# An antibody Fv against a DUF7660 domain

The Fv covered a largely helical surface of the DUF7660 domain-containing protein from Nonomuraea glycinis, taking in a hydrophobic patch, several acidic side chains and the C-terminal tail.

Target: MDLVTDTERIVTREDLANFVAALAAAADSPEVDEWENNNLPRFLDGLSGWLYGMRGYFVNQGLNEPEQPSWKLVGEMLAAATLYE

Starting Fv: VH: EVQLQESGPSLVKPSQTLSLTCSVTGDSISKYLWSWIRKFPGNKLEYMGYIFPFGYTDYHPSLKSRISITRDTSKNQYYLQLNSVTTEDTATYYCASSPRGVWGAGTTVTVSS VL: DIVLTQSPATLSVTPGDSVSLSCRASQSVFDRFHWYQQKSHESPRLLIKYISTLESGIPSRFSGSGSGTDFTLSINSVETEDFGMYFCQQRRLGLHTFGGGTKLEIK

Predicted starting complex, target first:
């Protein structure tokens, strides 16, 4: 699973659902050993940390933080939560 | 097996820019968090910053005004730029992958007139 | 900044002794707390990740414990190859920091 490439394809709610199903499959495979946050408490801690710091992600790109998340942004948060610390 | 190797100058003059390269073999730099860490004389370690898979970077607050970490995924390399160096930037510089516990051998950089 | 304070700064021991190295964090770091060893002329080596998980290839005489803000690295029956510097690290919430180090030296 290539997290960058796979999140860039997310446009609809169904695209996000397919992406999350792929994350679930990766989590149930040896691929999960490549995640920093490979258990539920650490994954949620990573997601929380990313959400607190997410303004920096938009600033790095010269963008304003959107008022509402797109389906793609939700996918990006979940992908980031596998590794963010 | 993942391996990291630093390269760059060993001597830089004050006020110049320090530029280092980390070459990575055995895995893709697009997958993990990749870091620069330095060790000062006197055995103090400082985490300088990192680059994240989406290209997101975060830096030590004391360095934010003069540091840049970038990457070239086609070469599987990432880079450190540290502007306006002083003698206090004399250190051994390491590239590292923290999740994997893998470090480069380190490169010693002296900032001197 | 999360400050990590290691103590003692230097620990002089005879091979065969058992020792404990302390690291205190200025605020909670969840489980994102790690121990490194660095011998002369070598790169840092990860010993223990996530408080107590021994890295592959590290001898079982090393162990880690603690929670919240107080953490301990223990070495049962120090061997001659164990002398060197020991650093704690926290990796929580974007900014990663190291302790000042403990030097383990032969008495």
């Amino acid at each position: 699973m290539d997290l960058v490439t796979d999140t860039e394809r997310i446009v609809t709610r169904e695209d996000l659902a397919n992406f999350v199903a792929a994350l679930a499959a990766a989590a149930d495979s040896p691929e999960v050993d490549e995640w920093e946050n490979n258990n539920l408490p650490r994954f949620l801690d990573g997601l929380s940390g990313w959400l607190y710091g997410m303004r920096g992600y938009f600033v790095n790109q010269g963008l304003n933080e959107p008022e509402q998340p797109s389906w793609k942004l939700v996918g990006e948060m979940l992908a980031a939560a596998t590794l963010y610390e | 097996e993942v391996q990291l190797q630093e390269s760059g100058p060993s001597l830089v003059k004050p006020s110049q820019t320090l530029s280092l390269t980390c070459s990575v073999t055995g895995d893709s730099i697009s997958k993990y968090l990749w870091s620069w860490i330095r060790k000062f004389p006197g055995n103090k370690l400082e985490y300088m910053g990192y680059i994240f898979p989406f290209g997101y970077t975060d830096y030590h607050p004391s360095l934010k005004s003069r540091i840049s970490i970038t990457r070239d995924t086609s070469k599987n390399q990432y880079y450190l730029q540290l502007n306006s160096v002083t003698t206090e930037d004399t250190a051994t510089y390491y590239c590292a992958s923290s999740p994997r516990g893998v470090w480069g051998a380190g490169t010693t950089v002296t900032v001197s007139s | 900044d999360i400050v990590l304070t290691q103590s003692p700064a230097t620990l002089s021991v005879t091979p065969g002794d058992s020792v404990s190295l302390s690291c205190r964090a200025s605020q909670s770091v969840f489980d994102r707390f790690h121990w490194y060893q660095q011998k002369s002329h070598e790169s840092p080596r990860l010993l223990i990740k996530y408080i107590s998980t021994l890295e592959s290839g590290i001898p079982s005489r090393f162990s880690g414990s603690g929670s919240g803000t107080d953490f301990t690295l223990s070495i049962n029956s120090v061997e001659t190859e164990d002398f060197g510097m020991y650093f704690c690290q926290q990796r929580r919430l974007g900014l990663h920091t190291f302790g000042g180090g403990t030097k383990l030296e032969i008495k």

All structures and binding effects described here were inferred by computation, not observed. Numbering is sequential along each chain. Binder residues carry VH or VL, and unlabelled residues belong to the target. Each mutant was compared with its parent, the best design at that point, and replaced it only if predicted to bind better.

## Around the C-terminal tail

Re: VH Y50R, predicted binding matched the parent's. VH Tyr50 had only grazed Tyr84, whereas the arginine hydrogen-bonded to the Glu85 backbone. Losses elsewhere, including the salt bridge from VL Arg32 to Glu85, may have offset that gain.

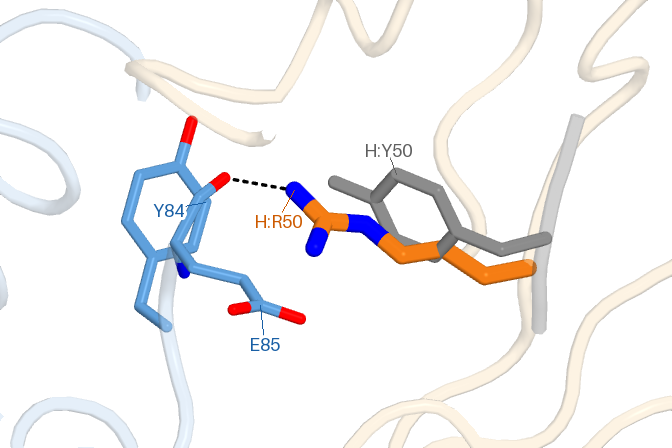
VH Y50R near Tyr84 and Glu85, with the old side chain gray, the new one orange and target residues blue. These views use one predicted model apiece and draw its polar contacts as dashes; a bond that most other predictions lack is treated as absent in the text.

VH F52Y/VL H96N, applied to the parent, yielded a looser predicted binder. VH Phe52 had lain against Trp50, Ala80, Leu83 and Tyr84, but tyrosine kept only Tyr84, suggesting that a hydroxyl suited this nonpolar patch poorly. VL Asn96 also lost the histidine's contact with Glu85, so either substitution could have been responsible.

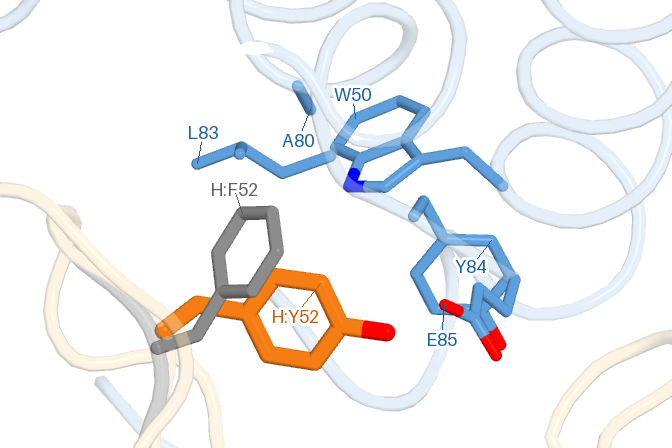
VH F52Y with Trp50, Ala80, Leu83 and Tyr84.

The VL L93D/H96L mutant was expected to be less able to bind. VL Asp93 gave up the leucine's packing against Gly49 and its backbone hydrogen bond with Glu85, while VL Leu96 made no lasting contact. A new carboxylate near the acidic tail was plausibly unwelcome.

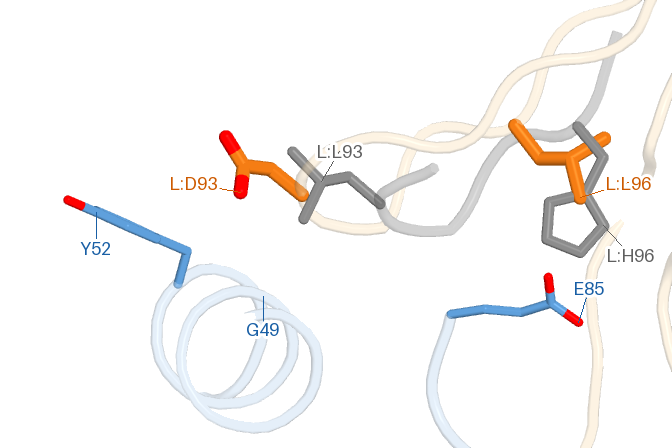
VL L93D/H96L with Gly49, Tyr52 and Glu85.

For VL L93Y, the prediction was tighter binding, and this mutant became the parent. Tyrosine kept the Gly49 contact and the backbone bond with Glu85, and added a hydrogen bond to Asp45. Either its ring or its hydroxyl could have supplied the gain.

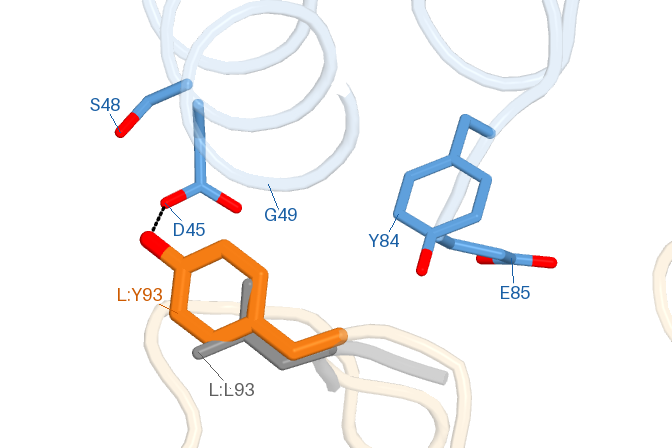
VL L93Y with Asp45, Gly49 and Glu85.

Applying VH T57S/VL R32N gave a far looser predicted binder. No reliable complex emerged, so new contacts could not be read. In the parent, VH Thr57 had hydrogen-bonded to Asn60, while VL Arg32 had bonded to Asn37 and the Arg42 backbone and paired with Asp45 and Glu85. Losing the arginine's network seemed the likelier cause.

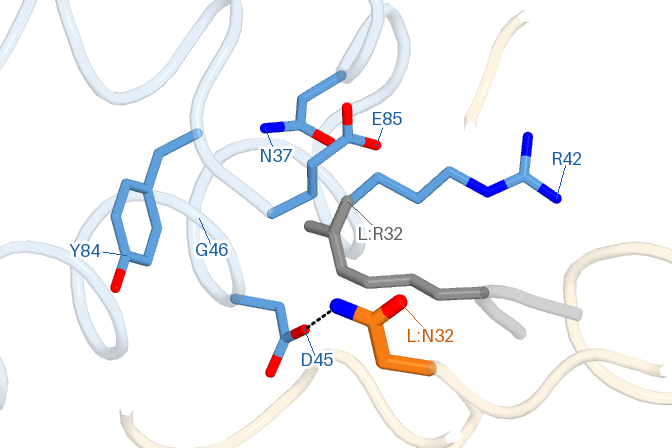
VL R32N with Asn37, Arg42, Asp45 and Glu85.

VL Y93F was predicted to leave the Fv about as able to bind. Phenylalanine lost the hydrogen bonds to Asp45 and Glu85 but rested against both, as well as Gly49 and Tyr84. The aromatic ring therefore appeared to matter more than the hydroxyl. The parent kept tyrosine.

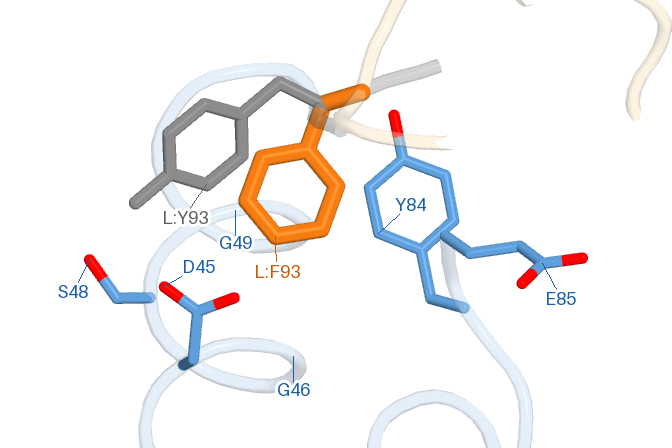
VL Y93F with Asp45, Gly49, Tyr84 and Glu85.

## The helical face and its charged flank

Re: VH P99Q/VL D31W, modelled binding was far looser. VH Gln99 retained the proline's contact with Glu36 and added hydrogen bonds to Glu85 and the Leu83 backbone. VL Trp31 lay against Arg42 and Asp45, but the aspartate's salt bridge to Arg42 was gone, a loss that may have outweighed the new bonds.

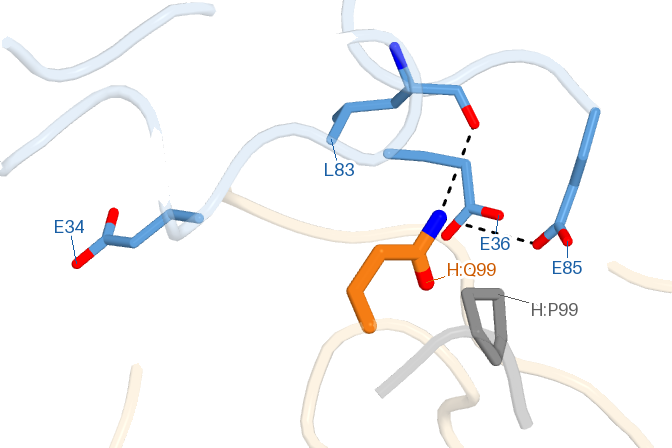
VH P99Q with Glu36, Leu83 and Glu85.

VH Y56F with VL Y93D/G94L yielded a looser binder in the prediction. VH Phe56 held Trp50, Gly56 and Tyr57 but lost Asn60. VL Asp93 shed nearly all the tyrosine's contacts, and VL Leu94 exchanged a backbone bond with Glu85 for packing against Tyr84. The larger disruption appeared to lie in VL.

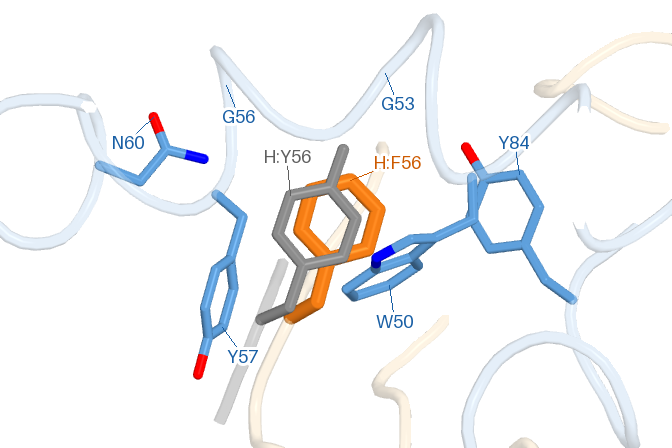
VH Y56F with target Trp50, Gly56, Tyr57 and Asn60.

The VH F52I/VL F30R mutant was computed to be less able to bind. VH Ile52 only brushed Trp50 and Ala80, where the ring had packed broadly. VL Arg30 gained a salt bridge to Asp45 but lost the phenylalanine's contacts with Pro41 and Arg42. The added charge pair apparently could not repay the lost packing.

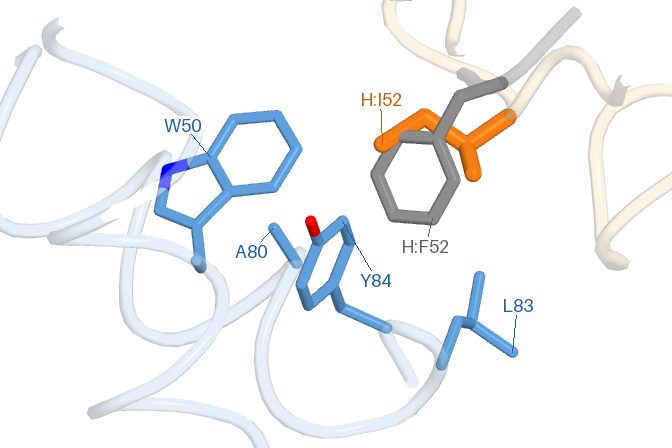
VH F52I with Trp50, Ala80, Leu83 and Tyr84.

For VL D31W/R92Y, predicted binding was far looser, and the Fv could not be placed on the target with confidence. VL Asp31 had paired with Arg42, and VL Arg92 with Asp45. Neutral aromatics could form neither salt bridge, which probably spoiled the charge match with this helix.

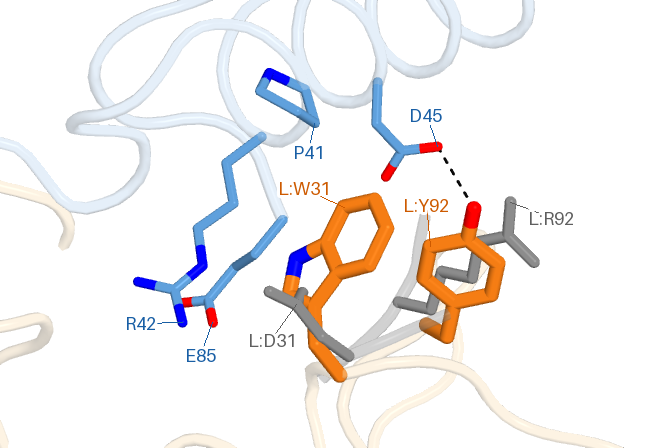
VL D31W/R92Y with Arg42 and Asp45.

VH Y56M, applied to the parent, yielded a roughly equivalent predicted binder and was not retained. Methionine still touched Trp50 and Tyr57, though no longer Gly56 or Asn60. Hydrophobic contact with those two target rings seemed sufficient here.

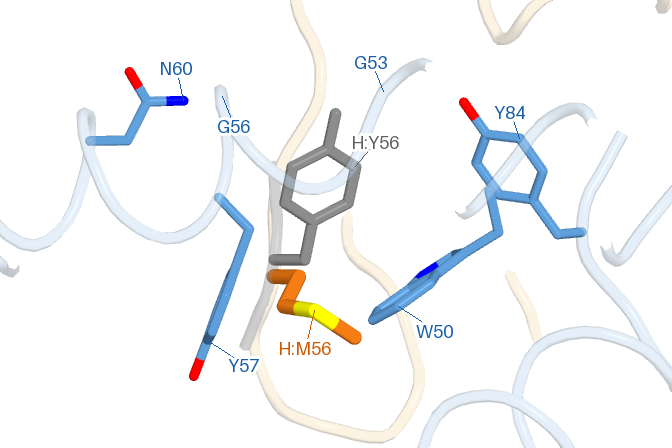
VH Y56M with target Trp50, Gly56, Tyr57 and Asn60.

VL F30L/R32L was expected to leave the Fv far less able to bind. VL Leu30 kept only Asp45. VL Leu32 touched Arg42 and Asp45 but made none of the arginine's hydrogen bonds or salt bridges. This again suggested a need for VL Arg32, although neither mutant had replaced it alone.

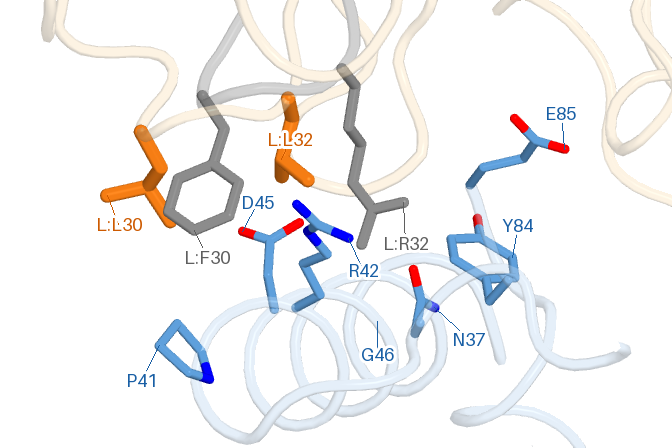
VL F30L/R32L with Asn37, Pro41, Arg42, Asp45 and Glu85.

Re: VL D31Y, the Fv was predicted to bind more loosely. Tyrosine lay against Arg42 in place of the salt bridge, and contacts with Glu34, Pro41 and Asn60 lapsed elsewhere as others formed. This single substitution supported the inference that Arg42 was better met by a negative charge than by a ring.

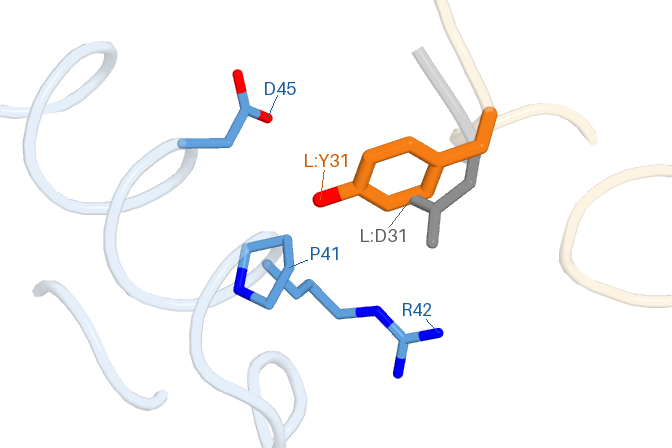
VL D31Y with Pro41, Arg42 and Asp45.

## The acidic loop and the hydrophobic patch

Introducing VH P99T gave a binder computed to be on a par with the parent, which kept its proline. Packing against Glu36 became a hydrogen bond to the same residue, apparently an even trade.

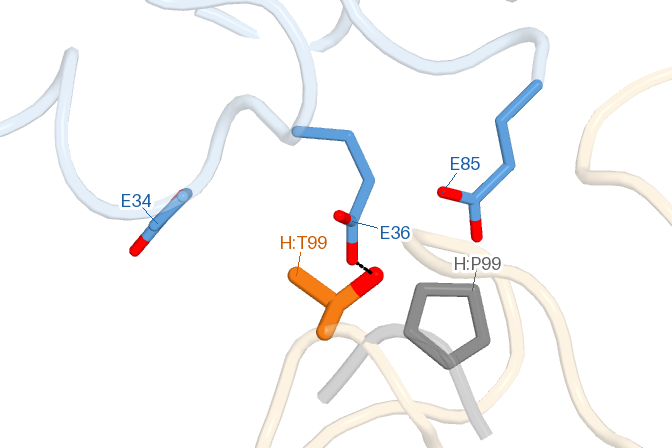
VH P99T with Glu34, Glu36 and Glu85.

The VL R91Y/G94L mutant was predicted to be less able to bind. VL Tyr91 still touched Glu36 and Glu85 and hydrogen-bonded to the former, but the arginine's salt bridges to both were lost. VL Leu94 again lacked the glycine's backbone bond with Glu85. Lost charge, added bulk or both could have been responsible.

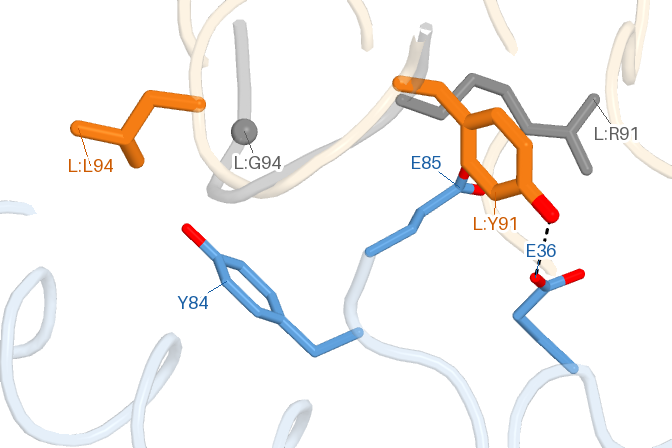
VL R91Y/G94L with Glu36, Tyr84 and Glu85.

For VH K31R/P53I with VL F30L, modelled binding was tighter, and all three substitutions passed into the parent. VH Ile53 packed against Val4 and Ala80, where proline had scarcely reached the target. VH Arg31, like the lysine, only grazed Glu34, and VL Leu30 kept Asp45 while losing Pro41 and Arg42. The isoleucine's nonpolar contacts offered a plausible explanation, but it was not tested alone.

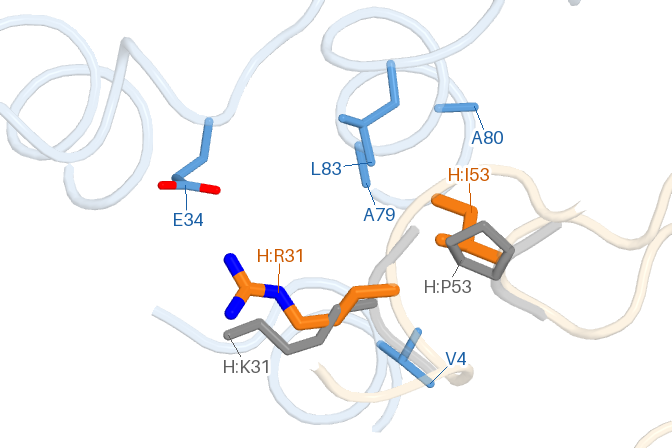
VH K31R/P53I with Val4, Glu34, Ala80 and Leu83.

VH L33F/P99F, applied to this parent, yielded a tighter predicted binder and was carried forward. VH Leu33 had made no stable contact, whereas phenylalanine reached Tyr84 and Glu85. VH Phe99 spread along Glu34, Trp35 and Glu36, where proline had touched Glu36 and Glu85. The larger rings probably filled open space, though their separate contributions were unknown.

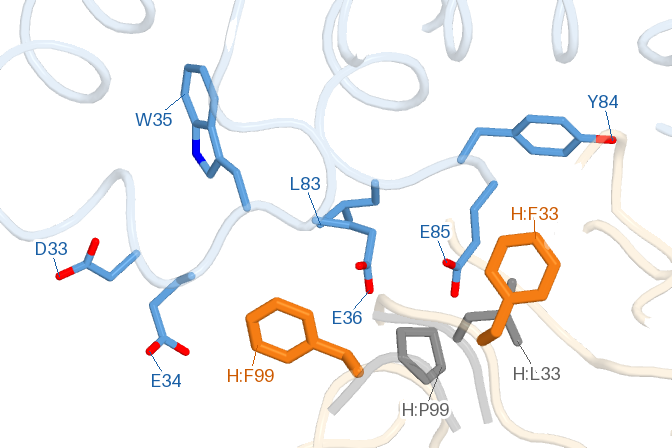
VH L33F/P99F with Glu34, Trp35, Glu36, Tyr84 and Glu85.

VH F52W/Y56Q was expected to leave the Fv far less able to bind. VH Trp52 touched the same residues as phenylalanine, but VH Ile53 lost Ala80 and VH Phe54 lost Ala79, hinting at crowding. VH Gln56 kept Tyr57, traded packing against Trp50 for a hydrogen bond, and lost Gly53 and Gly56. Its polarity may have been costly where methionine had been tolerated.

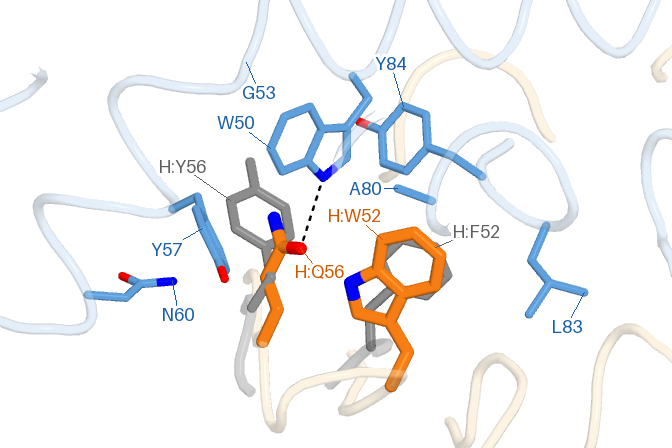
VH F52W/Y56Q with target Trp50, Tyr57, Ala80 and Tyr84.

## The interface as a whole

The best design carried VH K31R/L33F/P53I/P99F and VL F30L/L93Y. Its interface was confidently modelled, and it was predicted to bind far better than the starting Fv.

Final Fv: VH: EVQLQESGPSLVKPSQTLSLTCSVTGDSISRYFWSWIRKFPGNKLEYMGYIFIFGYTDYHPSLKSRISITRDTSKNQYYLQLNSVTTEDTATYYCASSFRGVWGAGTTVTVSS VL: DIVLTQSPATLSVTPGDSVSLSCRASQSVLDRFHWYQQKSHESPRLLIKYISTLESGIPSRFSGSGSGTDFTLSINSVETEDFGMYFCQQRRYGLHTFGGGTKLEIK

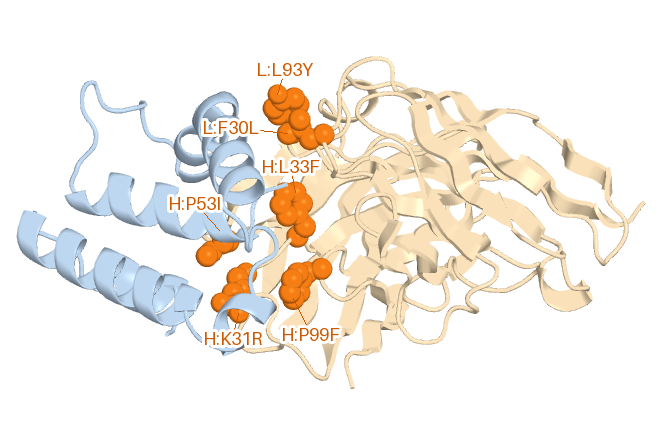
The final complex, with the target pale blue, the Fv pale orange and side chains that differ from the start as orange spheres.

On the target's charged flank, the predictions favored complementary charges: VL Asp31 against Arg42, and VL Arg32, VL Arg91 and VL Arg92 around Asp45 and Glu85. Only the aspartate was tested in isolation. Beside the tail, they favored an aromatic ring at VL position 93 and, on the evidence of combined substitutions, keeping VL Gly94 and VL His96.

On the hydrophobic patch, they favored VH Phe52 against Trp50, Ala80, Leu83 and Tyr84, with tyrosine or methionine at VH position 56. The improved combinations also placed VH Ile53 against Val4, VH Phe33 against the tail and VH Phe99 along Glu34 to Glu36.

The predictions argued against neutral replacements for the VL salt bridges, aspartate at VL position 93, bulk at VL position 94, and changes to the size or polarity of VH Phe52. An extra hydrogen bond was not a dependable gain, and predicted binding improved where nonpolar contact grew while those charged VL residues stayed in place.